# Editing a helical minibinder against a cyanobacterial Crp/Fnr regulator

We start with a 64-residue minibinder whose two helices lie against a mostly helical face of its target, a putative Crp/Fnr family transcriptional regulator from Cyanophyceae. Every structure here is a computer model, and every effect on binding is predicted by scoring those models rather than measured.

Here is the target, which may be one domain of the full protein: MQASLAQITQIKVFADLETTDQLNLQPYTVVKPYGKGEIIFHESDSLPAKLYAVASGVIKVSKTATTGKETILRNLGTREIFAAPALLGNGISPATVTAESDCEILTVEQDALLTAIQQKPDIPLRMLVVFNNRIQQLHETVHGLVSERAIIRFSTSEISSIFRYYIGNRNNSKR

And here is the starting design: NSREIAREIIRGFGELERLIPEFPGSPSKLETARKILRVVRRIIRLPKRLIRADRRERAEAARQ

Computed backbone of the complex, before any changes:
Amino acid sequence: MQASLAQITQIKVFADLETTDQLNLQPYTVVKPYGKGEIIFHESDSLPAKLYAVASGVIKVSKTATTGKETILRNLGTREIFAAPALLGNGISPATVTAESDCEILTVEQDALLTAIQQKPDIPLRMLVVFNNRIQQLHETVHGLVSERAIIRFSTSEISSIFRYYIGNRNNSKR
Amino acid sequence: NSREIAREIIRGFGELERLIPEFPGSPSKLETARKILRVVRRIIRLPKRLIRADRRERAEAARQ
């Protein structure tokens, strides 16, 4: 089933798309339901060239050691993206993704995402925020990795500067 | 051009999505963190370059 415009703009990285951009993206989207406990894809699965997002519900991202021990990397709720790197073509999932609740998963074709990014810098700026937050969460998880704190602060500062630059220019261009 | 910059942005996020799941089980967390930071440093300026390239391309199109 194709995504609604409301579902597209709900996704954080697409939040600022204008209606025209939403309509251009919509034909290249699919929404698929998953039941609680259902595996969306396994670690090492071959993945299609798509961006994945949670349209509703909660998913779990995890890895399993050879011993069978599961390590939960994160839970993601509505509006969040995952598996963006499958877009690069080798398409191997680095983790297992499981529905933690009944959920709906939105996908976007790679070429459509490229076109959207090219036309709307809001998207990659919001992606930077998403990944910076995930990197900060790694630091908190493995506390004591002091040598990397300065680099995390640097990336956050640079992202904020880029946002201020873009927002200032976009406001001058908007009607 | 702006499409090639967009492609490089996606490639960089692809590397991050591969590296971030490796971090918790990494035999050298510092080495893995350094790999992650190298990718961040490479891609962090690309959105600004994309904005500039897009503006140049739109301005050139408007003159034609």
């Amino acid at each position: 089933m194709q995504a609604s415009l409301a579902q597209i703009t709900q996704i954080k990285v697409f939040a600022d798309l204008e209606t025209t951009d939403q309509l251009n993206l919509q034909p290249y989207t699919v929404v698929k339901p998953y039941g609680k406990g259902e595996i969306i894809f396994h670690e090492s699965d071959s993945l299609p060239a798509k961006l994945y997002a949670v349209a509703s519900g909660v998913i779990k991202v995890s890895k399993t050691a050879t011993t069978g021990k599961e390590t939960i990397l994160r839970n993601l709720g509505t509006r969040e993206i995952f598996a963006a790197p499958a877009l690069l073509g080798n398409g191997i999932s680095p983790a297992t993704v499981t529905a933690e609740s009944d959920c709906e998963i939105l996908t976007v074709e790679q070429d459509a995402l490229l076109t959207a990014i090219q036309q709307k810098p809001d998207i990659p700026l919001r992606m930077l925020v998403v990944f910076n937050n995930r990197i900060q969460q790694l630091h908190e998880t493995v506390h004591g990795l002091v040598s990397e704190r300065a680099i995390i602060r640097f990336s956050t500062s640079e992202i904020s500067s880029i946002f201020r630059y873009y927002i200032g220019n976009r406001n001058n261009s908007k009607r | 051009n702006s499409r090639e910059i967009a492609r490089e942005i996606i490639r960089g996020f692809g590397e991050l999505e591969r590296l971030i799941p490796e971090f918790p089980g990494s035999p050298s967390k510092l080495e893995t963190a350094r790999k992650i930071l190298r990718v961040v440093r490479r891609i962090i300026r690309l959105p600004k370059r994309l904005i500039r390239a897009d503006r140049r391309e739109r301005a050139e199109a408007a003159r034609q």

On the binder's first helix, I10 sits among target L87, L113, L114 and I117, and F13 rests against target M127, L128 and F131. Farther along, E17 forms a salt bridge with target R134, and F23 meets target L138 and V142. On the second helix, I44 lies against target E158, I159 and I162.

We compare each variant with the parent sequence, meaning the best design so far. Residues belong to the binder unless they are marked as the target's.

## F13L

Putting leucine in place of F13, on the first helix, is predicted to weaken binding. The phenylalanine lies against target M127, L128 and F131, a greasy surface that a smaller side chain may cover less well. That is only an inference, because the variant cannot be placed reliably on the target. We keep F13.

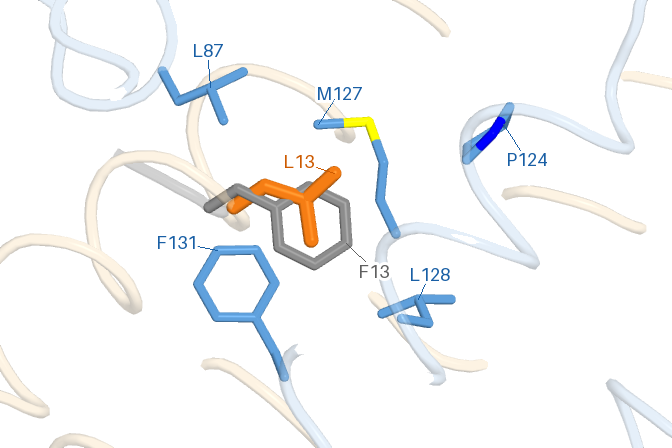
F13L beside target M127, L128 and F131, with the old side chain in gray, the new one in orange and target residues in blue. Throughout, dashed lines are the polar contacts of just the one model drawn; some don't hold up in repeat predictions, and the text doesn't count them.

## F23R/A33S

With one edit on each helix, F23R/A33S, computed binding goes down. In the parent sequence, F23 covers target L138 and V142, while A33 only grazes target E148. A charge on that nonpolar patch is a plausible cost, but we have no dependable model of the complex, and this variant cannot separate the edits. Neither is kept.

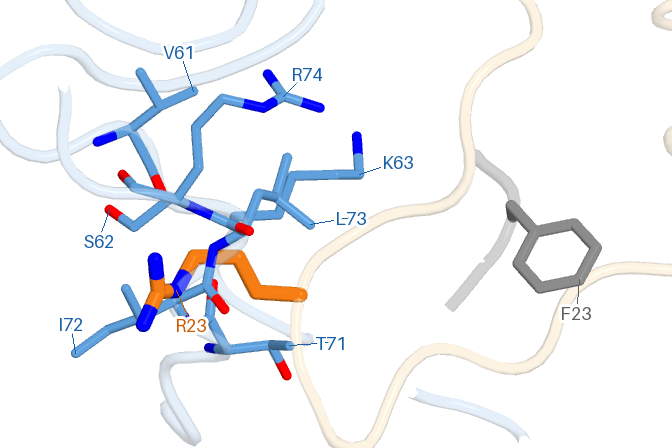
F23R, with the variant laid onto the earlier design's pose, shown with target V61, K63, L73 and R74.

## I10F

I10F, on the first helix, is inferior by the score. The isoleucine nestles among target L87, L113, L114 and I117. Phenylalanine is hydrophobic too, so the trouble may be the size and rigidity of its ring, although the variant's placement is too uncertain to show a clash. The parent sequence stands.

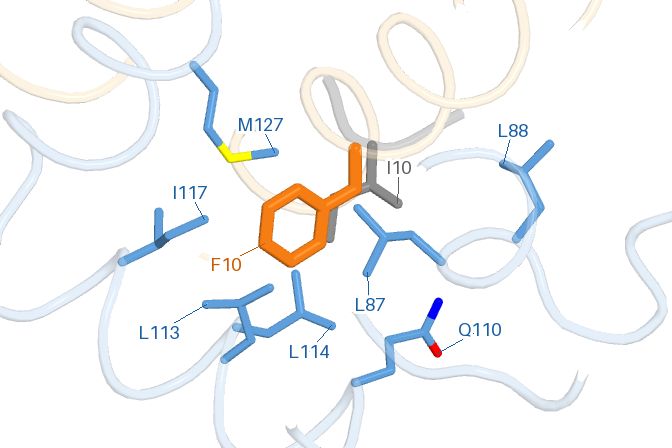
I10F among target L87, L113, L114 and I117.

## I10L

At the same position, I10L is predicted to strengthen binding. Leucine keeps the contacts with target L113, L114 and I117, and in this model drops the one with target L87, so the contacts alone don't explain the gain. Leucine is the same size as isoleucine but branches farther from the backbone, which generally suits a helix and may fit this pocket more comfortably. We carry I10L forward.

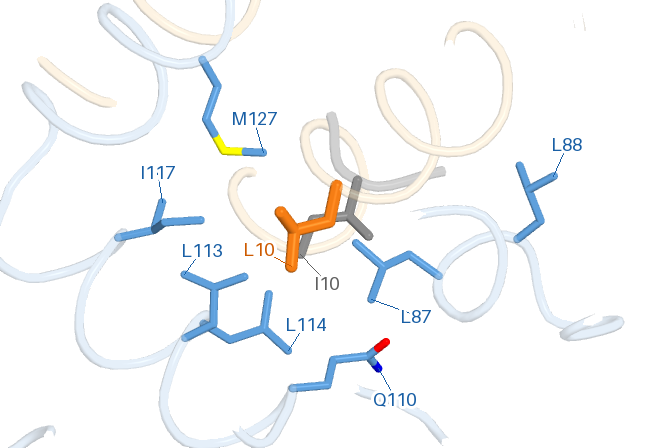
I10L among target L87, L113, L114 and I117.

## R11P

Next door, R11P makes predicted affinity much lower. Both arginine and proline touch target L88, but in the variant R3 loses its salt bridge to target D111 and its contact with target L114, while P47 picks up target P124. Proline lacks the amide hydrogen that a helical backbone uses, so it probably distorts the first helix. R11 stays.

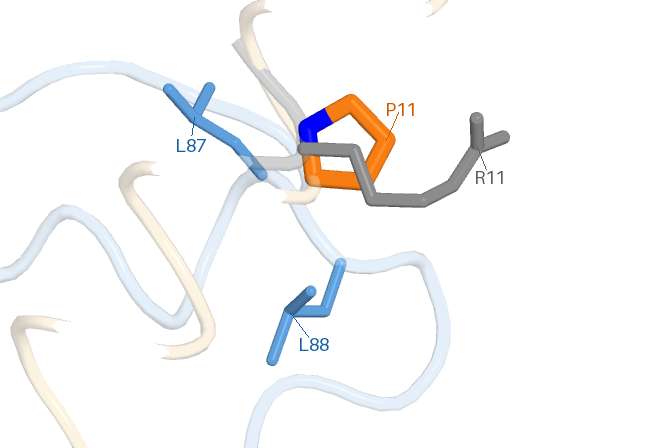
R11P next to target L87 and L88.

## F13Y/R58V

Computed binding goes down sharply with F13Y/R58V. In the parent sequence, F13 faces target M127, L128 and F131, whereas R58, late in the second helix, has no stable partner. We might suspect the cost of burying tyrosine's hydroxyl among nonpolar groups. But the variant has no trustworthy pose, and valine, a poor helix former, could contribute as well. We set both edits aside.

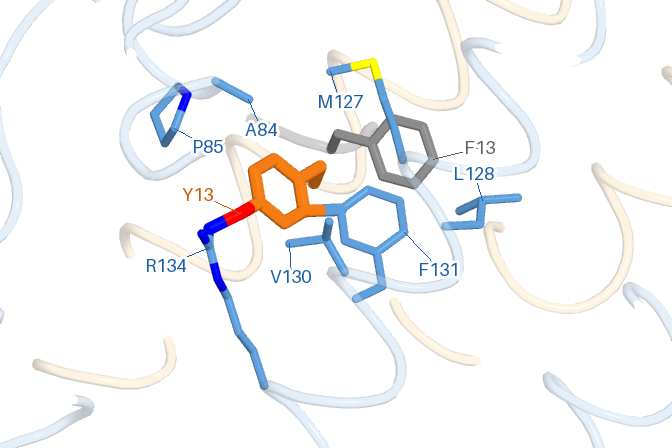
F13Y with target M127, L128, F131 and R134.

## P21L

P21L, late in the first helix, makes predicted affinity much higher. In the parent sequence proline touches target L73, on a strand; leucine reaches both that residue and target P94, in a loop. Elsewhere L16, I20 and L30 gain contacts with target I135, R134 and S147, respectively, though E17 loses a hydrogen bond to the backbone of target A83.

Leucine probably helps in two ways, by offering more hydrophobic surface and by restoring a backbone hydrogen bond donor to the helix. P21L joins I10L in the parent sequence.

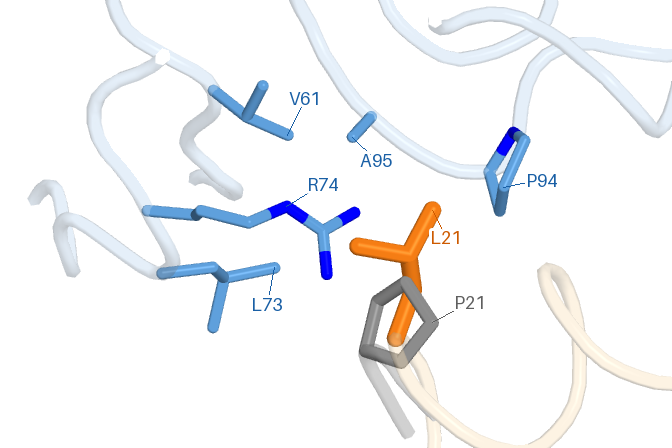
P21L beside target L73, R74 and P94.

## R34E

Reversing a charge on the second helix with R34E leaves computed binding about the same. Arginine only brushes target I151, and glutamate finds no lasting partner. P24 also loses its contact with target L73, at no evident cost. Position 34 seems too peripheral for its charge to matter much, and we keep the arginine.

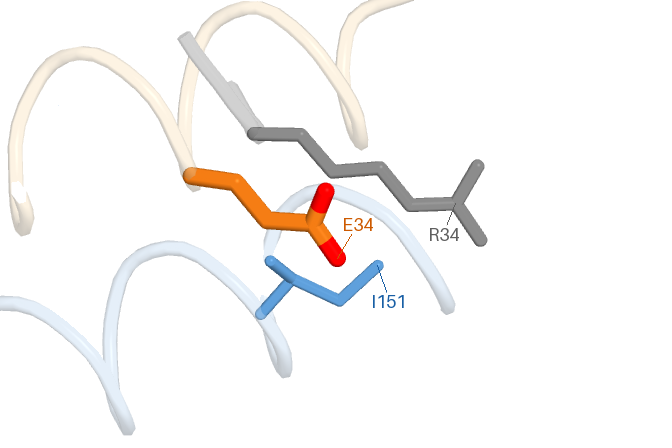
R34E near target I151.

## F23R

On its own, F23R is predicted to weaken binding. Phenylalanine here spans target L138, V142 and I152, and of these arginine keeps only L138. L30 and A33 lose contacts too, although E17 and I20 gain some. Arginine's aliphatic stem can lean on a nonpolar surface, but its charged tip is probably a poor substitute for a ring. F23 remains.

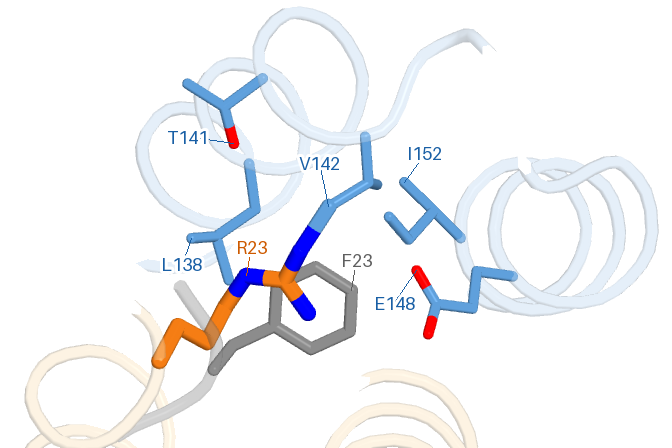
F23R with target L138, V142 and I152.

## F13V/I36S

The pair F13V/I36S is inferior by the score. F13 touches target P124, M127, L128 and F131, while the short valine reaches only the last of these. On the second helix, serine keeps the contact that I36 makes with target I135 and adds a hydrogen bond to target H139. Lost packing at position 13 looks the likelier cause, though the edits aren't separated. We take neither.

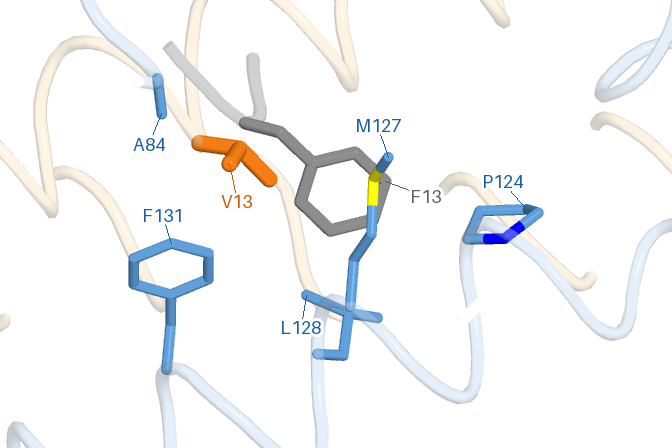
F13V facing target P124, M127, L128 and F131.

## F13L/L21D

Predicted affinity is lower for F13L/L21D, both on the first helix. L13 holds on to target M127, L128 and F131 but no longer reaches target P124. D21, like the leucine it replaces, touches target L73 and P94, and it adds a salt bridge to target R74.

A new salt bridge, then, doesn't guarantee a gain, perhaps because stripping water from a charge is costly. Still, F13L alone is already unfavorable, so we can't assign the aspartate its share. The parent sequence is unchanged.

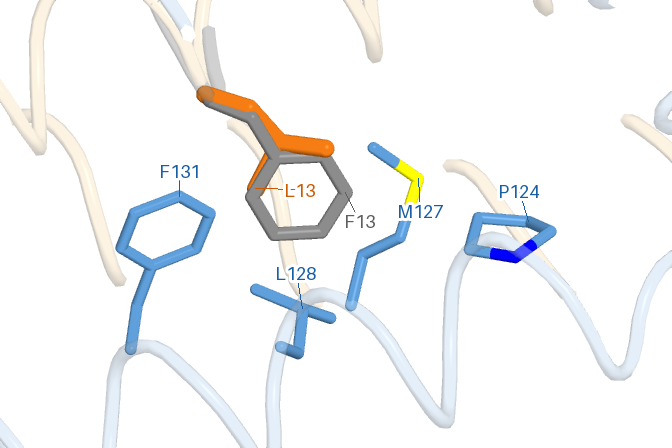
F13L facing target P124, M127, L128 and F131.

## L30A/A33K

L30A/A33K, early in the second helix, is about level with the parent sequence by the score. L30 touches target S147 and E148, with a backbone hydrogen bond to the latter, and A33 touches target E148 and I151. Neither replacement holds a steady contact. Since these interactions disappear with so little effect, this stretch probably contributes little. The edits are not carried forward.

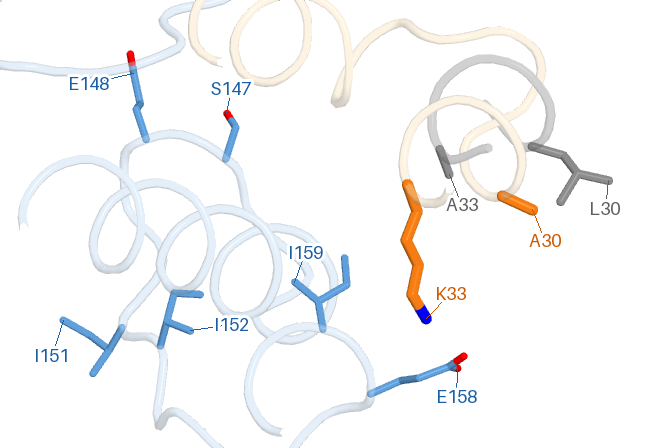
L30A/A33K near target S147, E148 and I151.

## R7L/D54I

Computed binding goes up with R7L/D54I. On the first helix, leucine takes over arginine's contact with target L114, giving it a fully nonpolar partner. On the second, aspartate hardly reaches target Q118, whereas isoleucine settles against target Q118 and P121, and nearby I51 gains target Y166. Some contacts at I20, F23 and L30 fall away.

Better hydrophobic packing at this end of the binder is a reasonable explanation, but either edit or both could be responsible. Both enter the parent sequence.

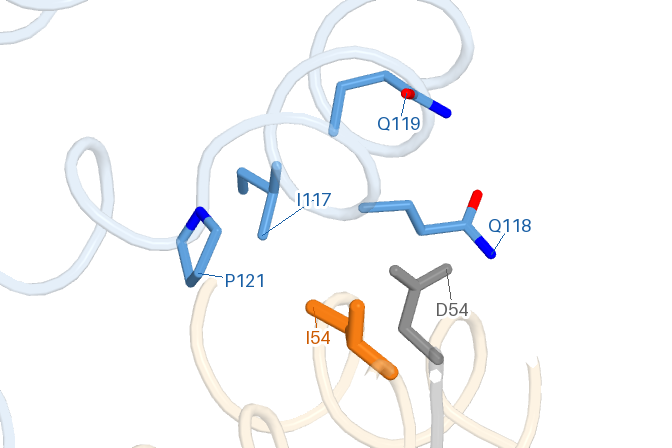
D54I beside target I117, Q118, Q119 and P121.

## F13W/I54N

F13W/I54N is predicted to weaken binding. Tryptophan keeps target P124, M127 and F131 but trades target L128 for I117, and neighboring L10 loses contacts it now makes with target L87 and M127. The larger ring may be crowding the leucine. Meanwhile, asparagine swaps isoleucine's packing against target Q118 and P121 for a hydrogen bond to the backbone of target Q118. Either change could be costly, and we keep F13 and I54.

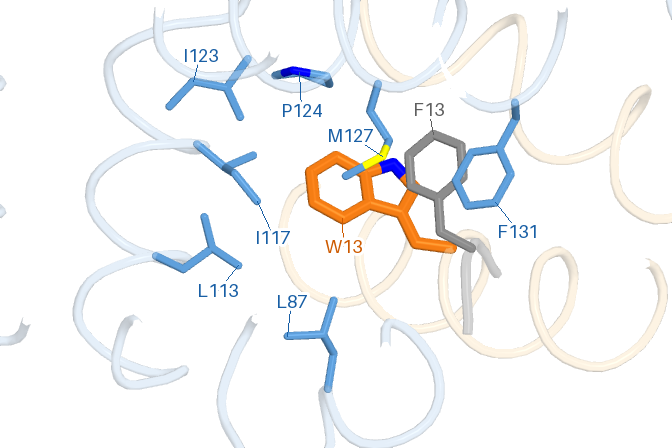
F13W among target I117, P124, M127 and F131.

## R52F

With R52F, on the second helix, predicted affinity is essentially unchanged. Arginine skims target Y165, and phenylalanine makes no consistent contact, although I20 and L30 gain some elsewhere. A hydrophobic side chain presumably needs a surface within reach to be useful. R52 stays.

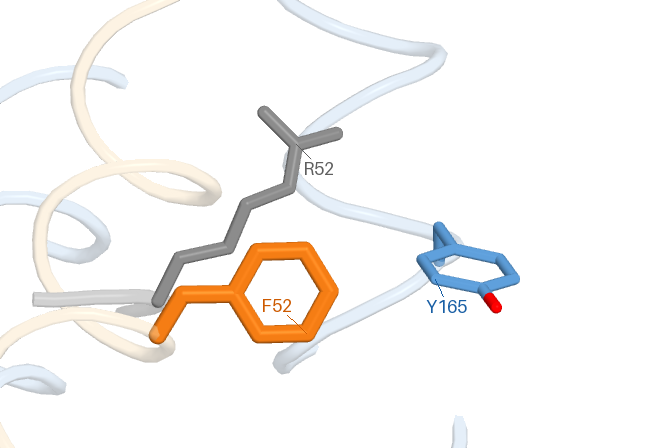
R52F near target Y165.

## I44R

I44R, in the middle of the second helix, makes little difference to computed binding. Isoleucine lies against target E158, I159 and I162; arginine lies along target F154 and E158 and forms a salt bridge with that glutamate. This part of the target offers both charge and nonpolar surface, so one kind of interaction may compensate for the other. The parent sequence keeps I44.

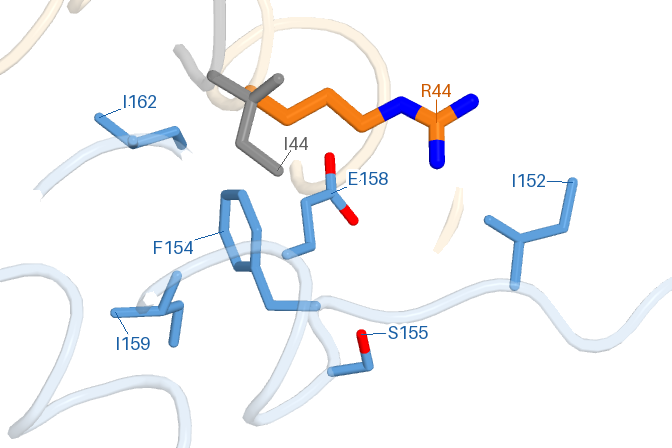
I44R with target F154, E158, I159 and I162.

## I51K/R55W

Farther along that helix, I51K/R55W is roughly tied with the parent sequence by the score. Lysine keeps isoleucine's contact with target P121, gives up target Y166 and forms a salt bridge to target D122. Tryptophan loses arginine's hydrogen bond to target N169 and finds nothing steady in its place. The gains and losses may cancel, or may all be small. Neither edit is adopted.

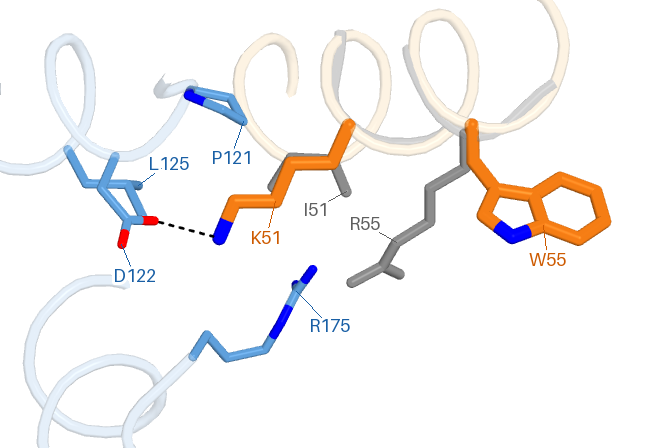
I51K/R55W, with the old binder laid onto the new pose, shown with target P121, D122, L125 and R175.

## F23W/A33S

Predicted affinity holds about steady with F23W/A33S. Tryptophan covers target L138 and V142 just as phenylalanine does, and serine hydrogen bonds to target E148, which alanine scarcely reaches. Set beside the arginine variants, this suggests that position 23 suits a large hydrophobic ring, although tryptophan and serine could be offsetting each other. We leave the parent sequence as it is.

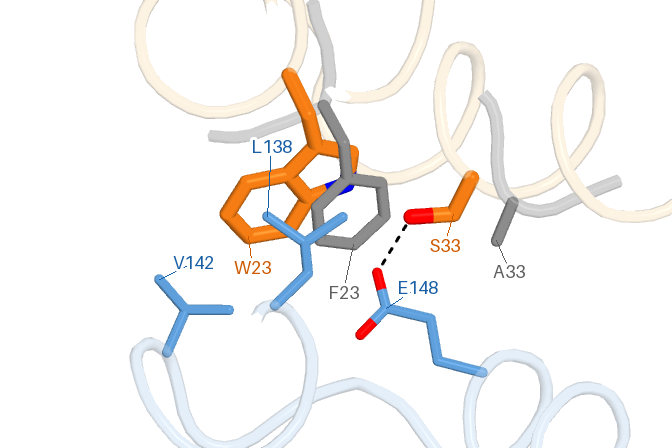
F23W/A33S with target L138, V142 and E148.

## R7L/I10L/P21L/D54I

The best design overall carries R7L/I10L/P21L/D54I, and its predicted affinity is much higher than that of the starting design.

Here is its sequence: NSREIALEILRGFGELERLILEFPGSPSKLETARKILRVVRRIIRLPKRLIRAIRRERAEAARQ

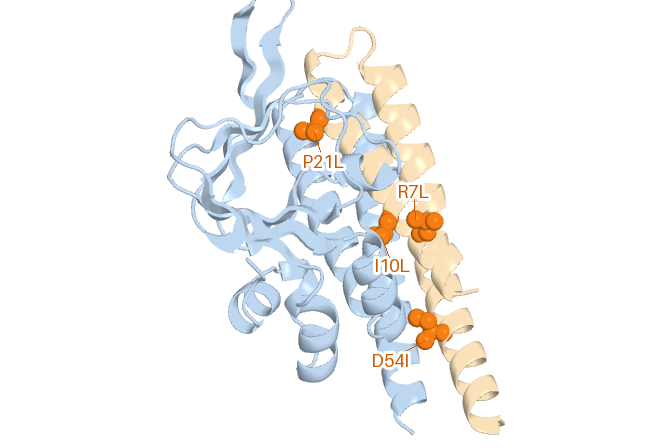
The whole final complex, with the target in pale blue, the binder in pale orange and the side chains changed by R7L/I10L/P21L/D54I as orange spheres.

So what does this target want from a binder? The predictions favor a regular first helix with well-fitted hydrophobic side chains along one face. At position 10 they prefer leucine to isoleucine or phenylalanine, against target L113, L114 and I117. At 13 they favor phenylalanine against target M127, L128 and F131; every variant replacing it is inferior by the score, though only leucine is tested alone. They also favor leucine at 21, against target L73 and P94, and an aromatic ring at 23, against target L138 and V142.

Leucine at 7 and isoleucine at 54 are favored as a pair. Polar contacts accompany this packing in the final model, notably the salt bridges from E17 to target R74 and R134, but no variant tests their worth. The second helix appears more tolerant, with edits at 30, 33, 34, 44, 51, 52 and 55 found in variants of about unchanged computed binding.

The predictions argue against proline within the first helix, a bulky ring at 10, a change of size or polarity at 13, and arginine at 23. They also give us no reason to trade good hydrophobic packing for an extra hydrogen bond or salt bridge.